# An antibody Fv against a LuxR-type helix-turn-helix domain

The antibody covers a mostly helical patch, edged by loops, on an HTH luxR-type domain-containing protein from Bacteroidota. This surface mixes basic side chains, small hydroxyl-bearing residues and a few hydrophobic ones.

Target: MYTGRYWVHLNMHHIPFSAPSVIVFNQRELMILNMIAEGLTNKEIGEKVFSSKRTVDSIRISMLRKSKSRNTAALIACSFRLGILT

Starting Fv: VH: EVQLEESGPELVRPGTSVKISCKASGYTFTDYIIGWVKQRPGHGFEWIGDILIGDGIVTNNEKFRGKAILTADTSSSTAYMQLSSLTSEDSAVYFCARLEEFDSALDYWGQGTSVTVSS VL: DIVLTQAAFSNPVTLGASASISCRSSKSVVDDDGDSYLYWYLQKPGQSPQLLIYQVSNLHSGAPDRFSGSGSGTDFTLRISRVEAEDVGVYYCAQGLNLILTFGGGTKLEIK

All structures and binding outcomes here come from computation, and none from experiment. Residues are numbered sequentially along each chain, not by an antibody scheme. Each variant is built on and compared with the incumbent, the best design so far.

## 1. Heavy-chain p.Thr59Val

The edit p.Thr59Val, in CDR-H2, leaves predicted binding about the same. Threonine and valine both just graze target Ser58, so the hydroxyl seems to contribute little. The starting design remains the incumbent.

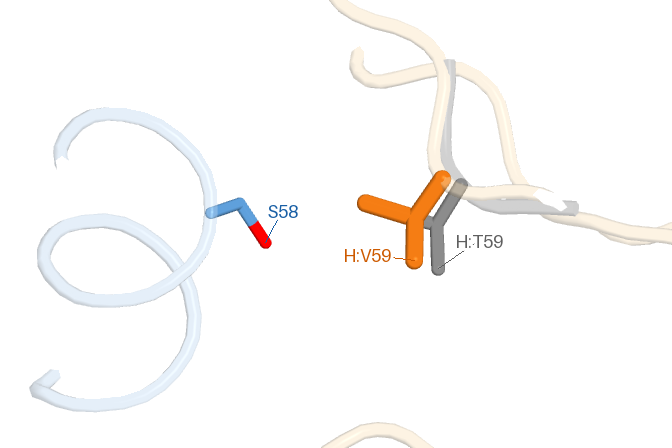
Heavy-chain p.Thr59Val beside target Ser58, with the old side chain gray, the new one orange and target residues blue. Only one of the repeated predictions is pictured each time, with dashes for its possible hydrogen bonds; some don't hold up in repeat predictions, and the text doesn't count them.

## 2. Light-chain p.Leu99Glu

In CDR-L3, p.Leu99Glu is predicted to diminish binding sharply. Leucine rests against target Arg54, Asp57 and Ser58, whereas the variant cannot be placed reliably. Glutamate probably sacrifices nonpolar contact while bringing negative charge close to Asp57. Leucine stays.

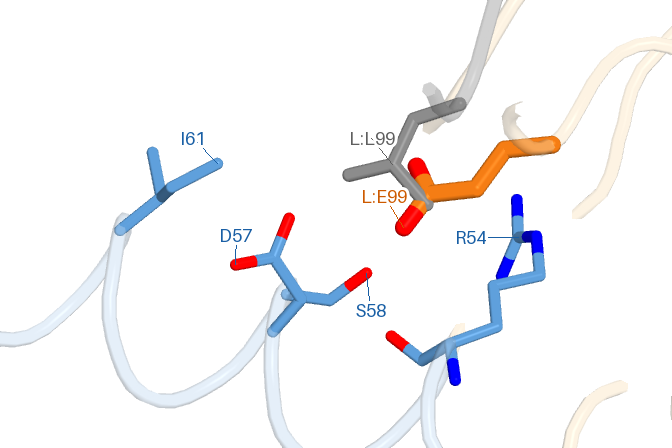
Light-chain p.Leu99Glu with target Arg54, Asp57, Ser58 and Ile61.

## 3. Heavy-chain p.Asp50Tyr and p.Glu101His

With p.Asp50Tyr in CDR-H2 and p.Glu101His in CDR-H3, the Fv is far less likely to bind, by the model. In the incumbent, Asp50 forms a salt bridge with target Arg54, and Glu101 hydrogen-bonds to target Ser52 and Thr55. The variant has no dependable pose, and either edit could be responsible. Both are dropped.

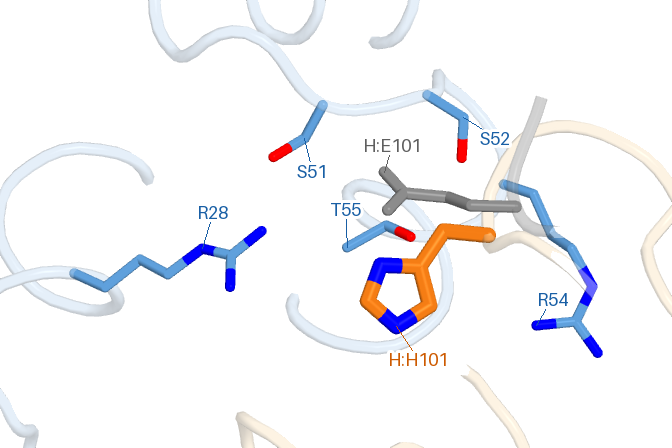
Heavy-chain p.Glu101His, overlaid on the earlier pose, with target Arg28, Ser51, Ser52, Arg54 and Thr55.

## 4. Heavy-chain p.Glu101Arg

On its own, p.Glu101Arg is predicted to boost binding. Arginine gives up glutamate's bonds to the target Ser52 and Thr55 side chains, but hydrogen-bonds to the backbone of target Phe50 and makes a main-chain bond with Ser52. Its long hydrogen-bond donor may suit this loop's carbonyl oxygens.

Elsewhere, heavy-chain Phe102 shifts from target Ser52 to Phe50, heavy-chain Asp55 bonds to target Asn26, and heavy-chain Arg65 no longer sits near the like-charged target Arg65. This variant becomes the incumbent.

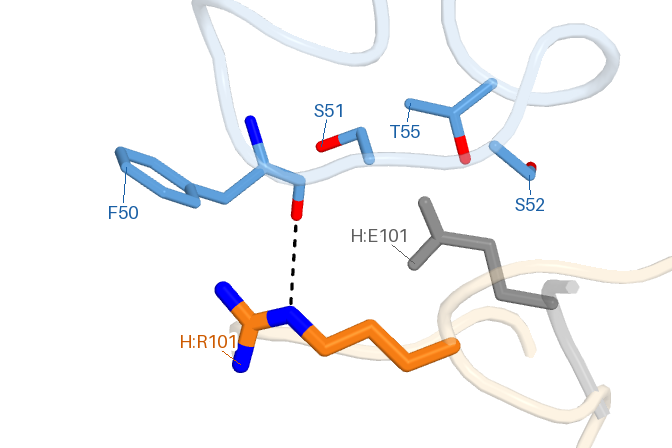
Heavy-chain p.Glu101Arg with target Phe50, Ser51, Ser52 and Thr55.

## 5. Heavy-chain p.Asp55Gly and p.Ile57Pro

The CDR-H2 pair p.Asp55Gly and p.Ile57Pro is predicted to diminish binding. Glycine loses aspartate's salt bridge with target Arg28 and hydrogen bond to Asn26. Proline keeps isoleucine's contacts with target Ile59 and Ser62 and adds Ser58. The missing carboxylate is a plausible cause, though proline may also strain the loop. Neither edit is kept.

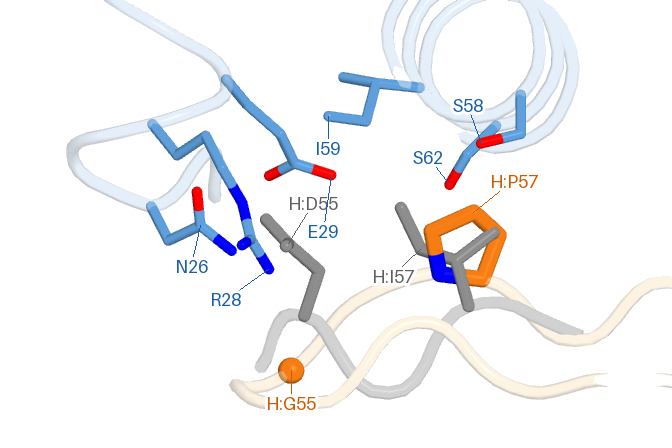
Heavy-chain p.Asp55Gly and p.Ile57Pro with target Asn26, Arg28, Glu29, Ser58, Ile59 and Ser62.

## 6. Heavy-chain p.Ile53Pro

By the model, p.Ile53Pro makes the Fv less likely to bind. Neither residue touches the target consistently, so contacts do not explain the result. Proline may restrict the shape of CDR-H2, and isoleucine is retained.

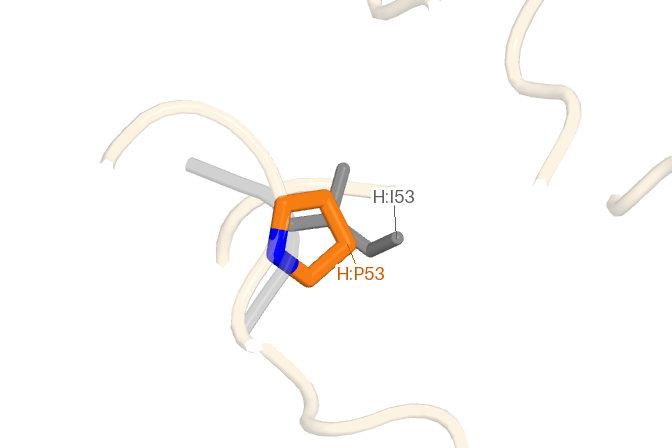
Heavy-chain p.Ile53Pro, with no target residue near enough to draw.

## 7. Light-chain p.Asp31Leu

The CDR-L1 edit p.Asp31Leu is predicted to diminish binding greatly. Asp31 joins light-chain Asp33 and Asp35 in salt bridges to target Lys53. Leucine cannot pair with that charge, and the model finds no convincing complex, suggesting that the other two aspartates cannot compensate. The incumbent stands.

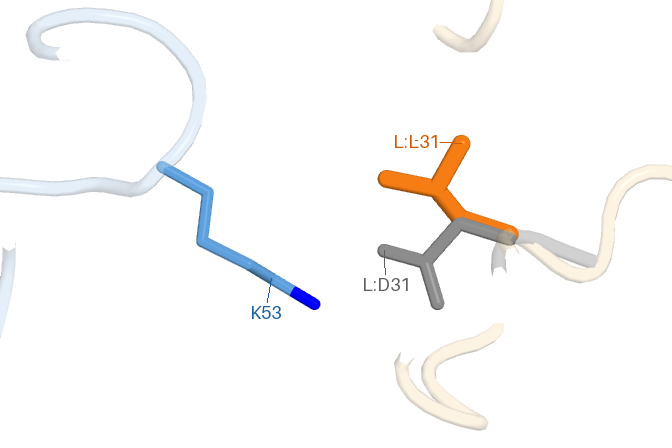
Light-chain p.Asp31Leu, overlaid on the earlier pose, with target Lys53.

## 8. Heavy-chain p.Gly54Lys and p.Asp55Glu

Together, p.Gly54Lys and p.Asp55Glu in CDR-H2 are predicted to boost binding. Glutamate preserves aspartate's links to target Asn26 and Arg28 and, being one carbon longer, also lies against Glu29 and Ile59. Lysine replaces a glycine with no steady contact and puts positive charge near target Arg28, normally a cost. Glutamate's reach is the more obvious explanation, but the edits are not tested apart. Both enter the incumbent.

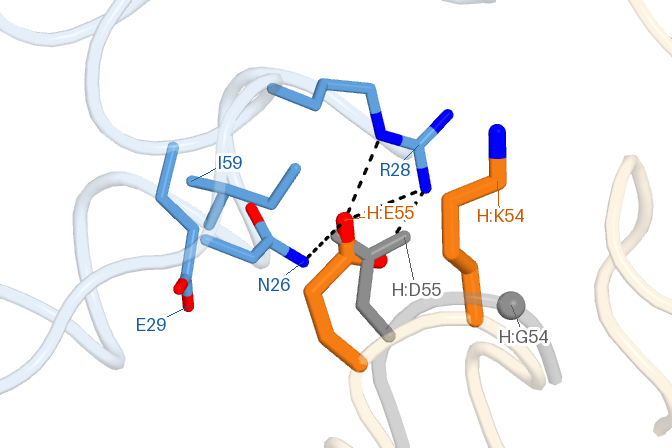
Heavy-chain p.Gly54Lys and p.Asp55Glu with target Asn26, Arg28, Glu29 and Ile59.

## 9. Heavy-chain p.Glu55Gly and p.Arg101Asn

Combining p.Glu55Gly with p.Arg101Asn leaves the Fv much less likely to bind, by the model. Glycine cannot replace the salt bridge to target Arg28, and asparagine may be too short to reach the target Phe50 backbone. No reliable pose emerges, and the two effects cannot be separated. Both edits are discarded.

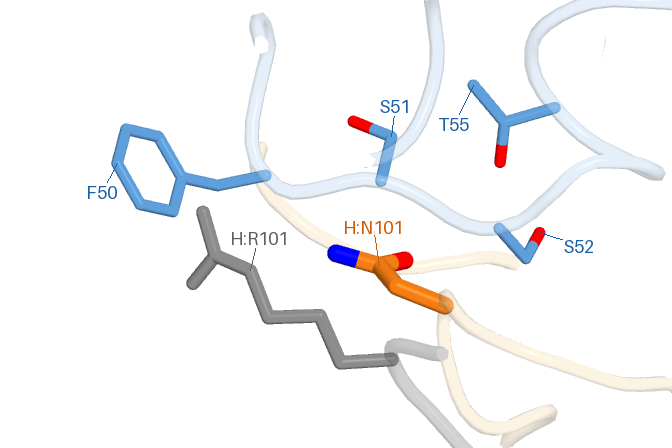
Heavy-chain p.Arg101Asn, overlaid on the earlier pose, with target Phe50, Ser51, Ser52 and Thr55.

## 10. Heavy-chain p.Asp50Tyr

Alone, p.Asp50Tyr is predicted to diminish binding severely. A bulky neutral ring replaces the salt-bridge partner of target Arg54, and the Fv again lacks a credible placement. Lost charge, crowding or both may be responsible. This edit could account for variant 3, leaving the effect of heavy-chain His101 unknown. Asp50 stays.

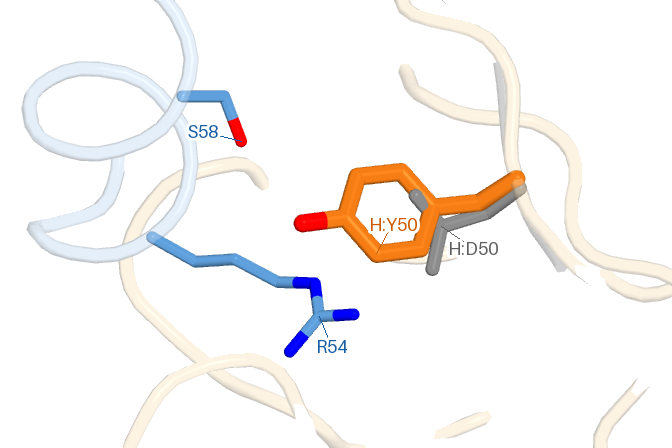
Heavy-chain p.Asp50Tyr, overlaid on the earlier pose, with target Arg54 and Ser58.

## 11. Heavy-chain p.Phe102Arg and p.Asp103Gln

Predicted binding is essentially unchanged by p.Phe102Arg and p.Asp103Gln in CDR-H3. Arginine leans on target Ser52, where phenylalanine meets Phe50 and Ser51, and glutamine loses aspartate's faint contact with Ser52. Meanwhile, heavy-chain Arg101 gains a hydrogen bond to target Thr55. This part of the loop appears tolerant, but neither edit is carried forward.

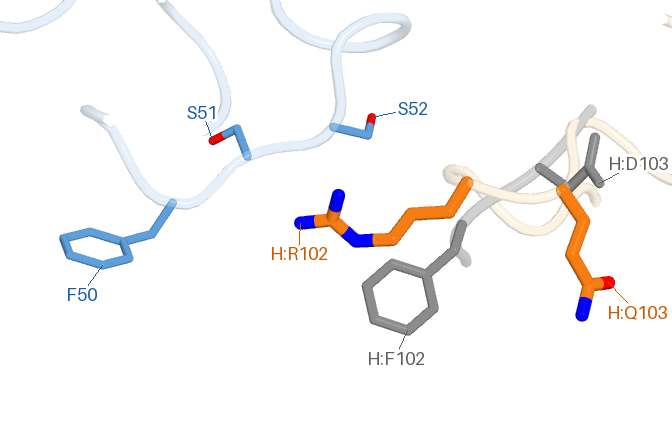
Heavy-chain p.Phe102Arg and p.Asp103Gln, with the old binder overlaid on the new pose, beside target Phe50, Ser51 and Ser52.

## 12. Light-chain p.Tyr37Gln and p.Leu99Asn

With p.Tyr37Gln in CDR-L1 and p.Leu99Asn in CDR-L3, the model finds the Fv far less likely to bind. Position 37 only brushes target Lys53 either way. Asparagine keeps leucine's contact with target Arg54 and adds hydrogen bonds to its backbone, Asp57 and Ser58, while heavy-chain Glu55 loses target Asn26 and Glu29.

New hydrogen bonds need not repay the cost of stripping water from a polar group. A preference for leucine would fit variant 2, though losing tyrosine may also matter. The pair is dropped.

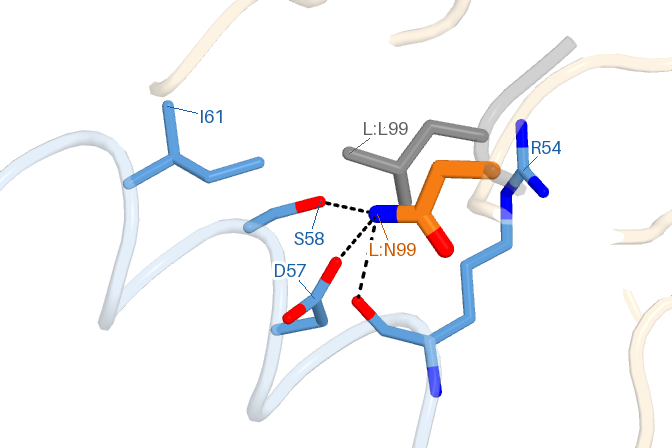
Light-chain p.Leu99Asn with target Arg54, Asp57, Ser58 and Ile61.

## 13. Heavy-chain p.Asp50Pro and light-chain p.Asp31Glu

Heavy-chain p.Asp50Pro with light-chain p.Asp31Glu is predicted to diminish binding steeply. Proline removes the charge paired with target Arg54, while glutamate lengthens a partner of target Lys53. The model settles on no trustworthy pose. Losing Asp50 could suffice, as variant 10 suggests, so Glu31 cannot be judged. Both aspartates remain.

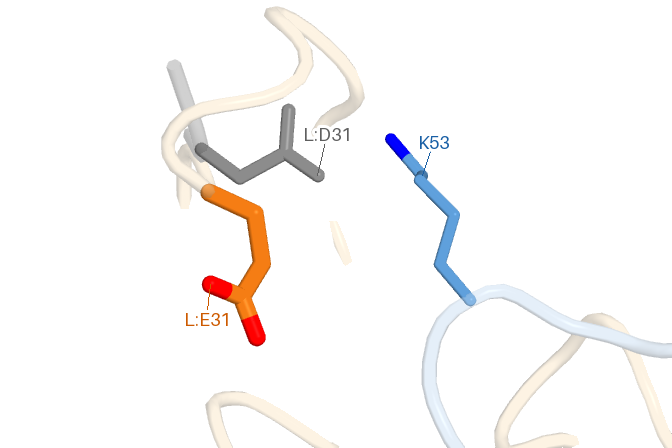
Light-chain p.Asp31Glu, overlaid on the earlier pose, with target Lys53.

## 14. Heavy-chain p.Ser104Asp

The CDR-H3 edit p.Ser104Asp makes the Fv more likely to bind, by the model. Serine only skims target Arg54, whereas aspartate lies against it and hydrogen-bonds to target Ser52. Negative charge plausibly suits this basic neighborhood, although no new salt bridge appears. Light-chain Tyr37 also gains a hydrogen bond to target Lys53. This variant is the new incumbent.

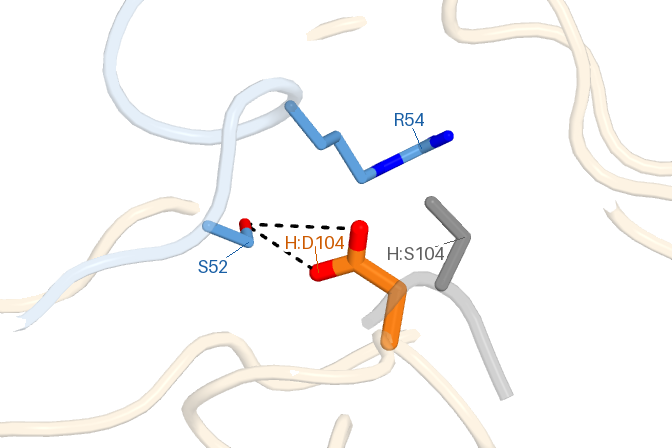
Heavy-chain p.Ser104Asp with target Ser52 and Arg54.

## 15. Light-chain p.Asp33Trp

In CDR-L1, p.Asp33Trp is predicted to diminish binding heavily. Aspartate touches target Lys43 and forms a salt bridge with Lys53, but with tryptophan the placement becomes uncertain. A large neutral ring seems a poor substitute for an acid beside these lysines. Asp33 is retained.

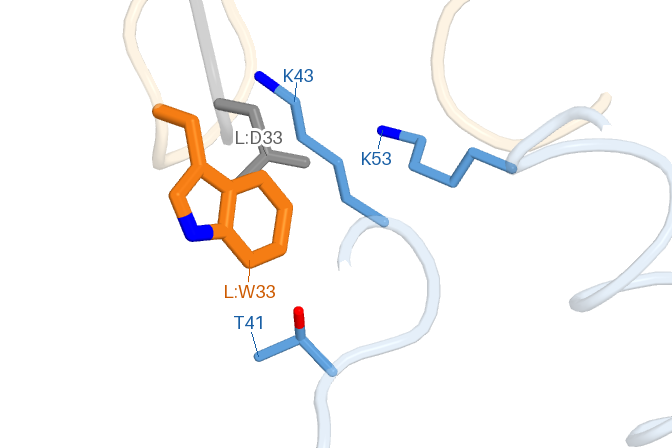
Light-chain p.Asp33Trp with target Thr41, Lys43 and Lys53.

## 16. Light-chain p.Ser36Thr and p.Gly96Gln

The edits p.Ser36Thr in CDR-L1 and p.Gly96Gln in CDR-L3 barely alter predicted binding. Position 36 makes no lasting target contact, and position 96 only grazes target Arg54, before and after. Light-chain Asp33 loses contact with target Lys43 at no evident cost. The incumbent holds.

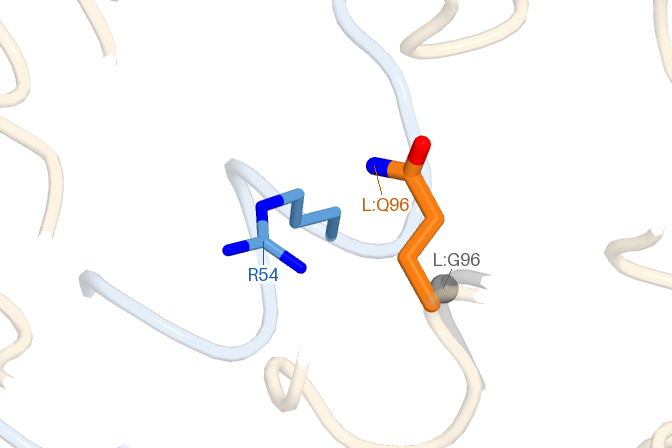
Light-chain p.Ser36Thr and p.Gly96Gln, shown at position 96 with target Arg54.

## What this target wants from a binder

The best design is variant 14, carrying heavy-chain p.Gly54Lys, p.Asp55Glu, p.Glu101Arg and p.Ser104Asp. It is far more likely to bind than the starting Fv, by the model, with moderate confidence in the interface.

Final Fv: VH: EVQLEESGPELVRPGTSVKISCKASGYTFTDYIIGWVKQRPGHGFEWIGDILIKEGIVTNNEKFRGKAILTADTSSSTAYMQLSSLTSEDSAVYFCARLERFDDALDYWGQGTSVTVSS VL: DIVLTQAAFSNPVTLGASASISCRSSKSVVDDDGDSYLYWYLQKPGQSPQLLIYQVSNLHSGAPDRFSGSGSGTDFTLRISRVEAEDVGVYYCAQGLNLILTFGGGTKLEIK

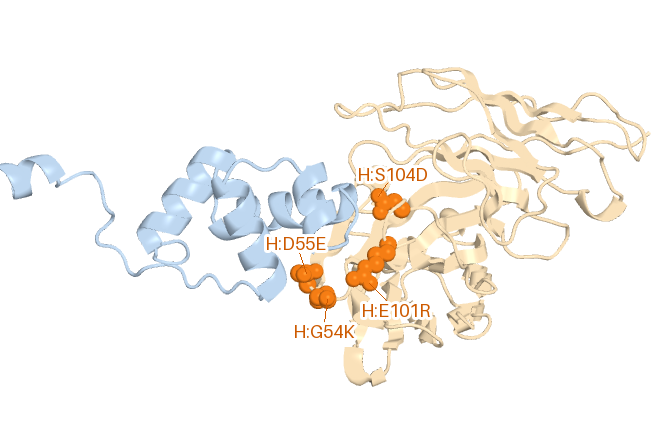
The final complex, with the target pale blue, the binder pale orange and side chains that differ from the start as orange spheres.

The predictions favor acids facing the target's basic residues: heavy-chain Asp50 and Asp104 at Arg54, heavy-chain Glu55 at Arg28, and light-chain Asp31, Asp33 and Asp35 around Lys53. Asp35 is never varied, and Glu55 is supported only alongside heavy-chain Lys54.

They also favor arginine at heavy-chain 101, reaching the target Phe50 backbone, and nonpolar leucine at light-chain 99, against target Arg54. Heavy-chain Leu52 and Ile57 supply further nonpolar contact around target Ile59. Heavy-chain 59, 102 and 103 and light-chain 36 and 96 tolerate the substitutions tried.

The predictions argue against neutral replacements for the salt-bridging aspartates, proline within CDR-H2, and an acid or possibly any polar side chain at light-chain 99.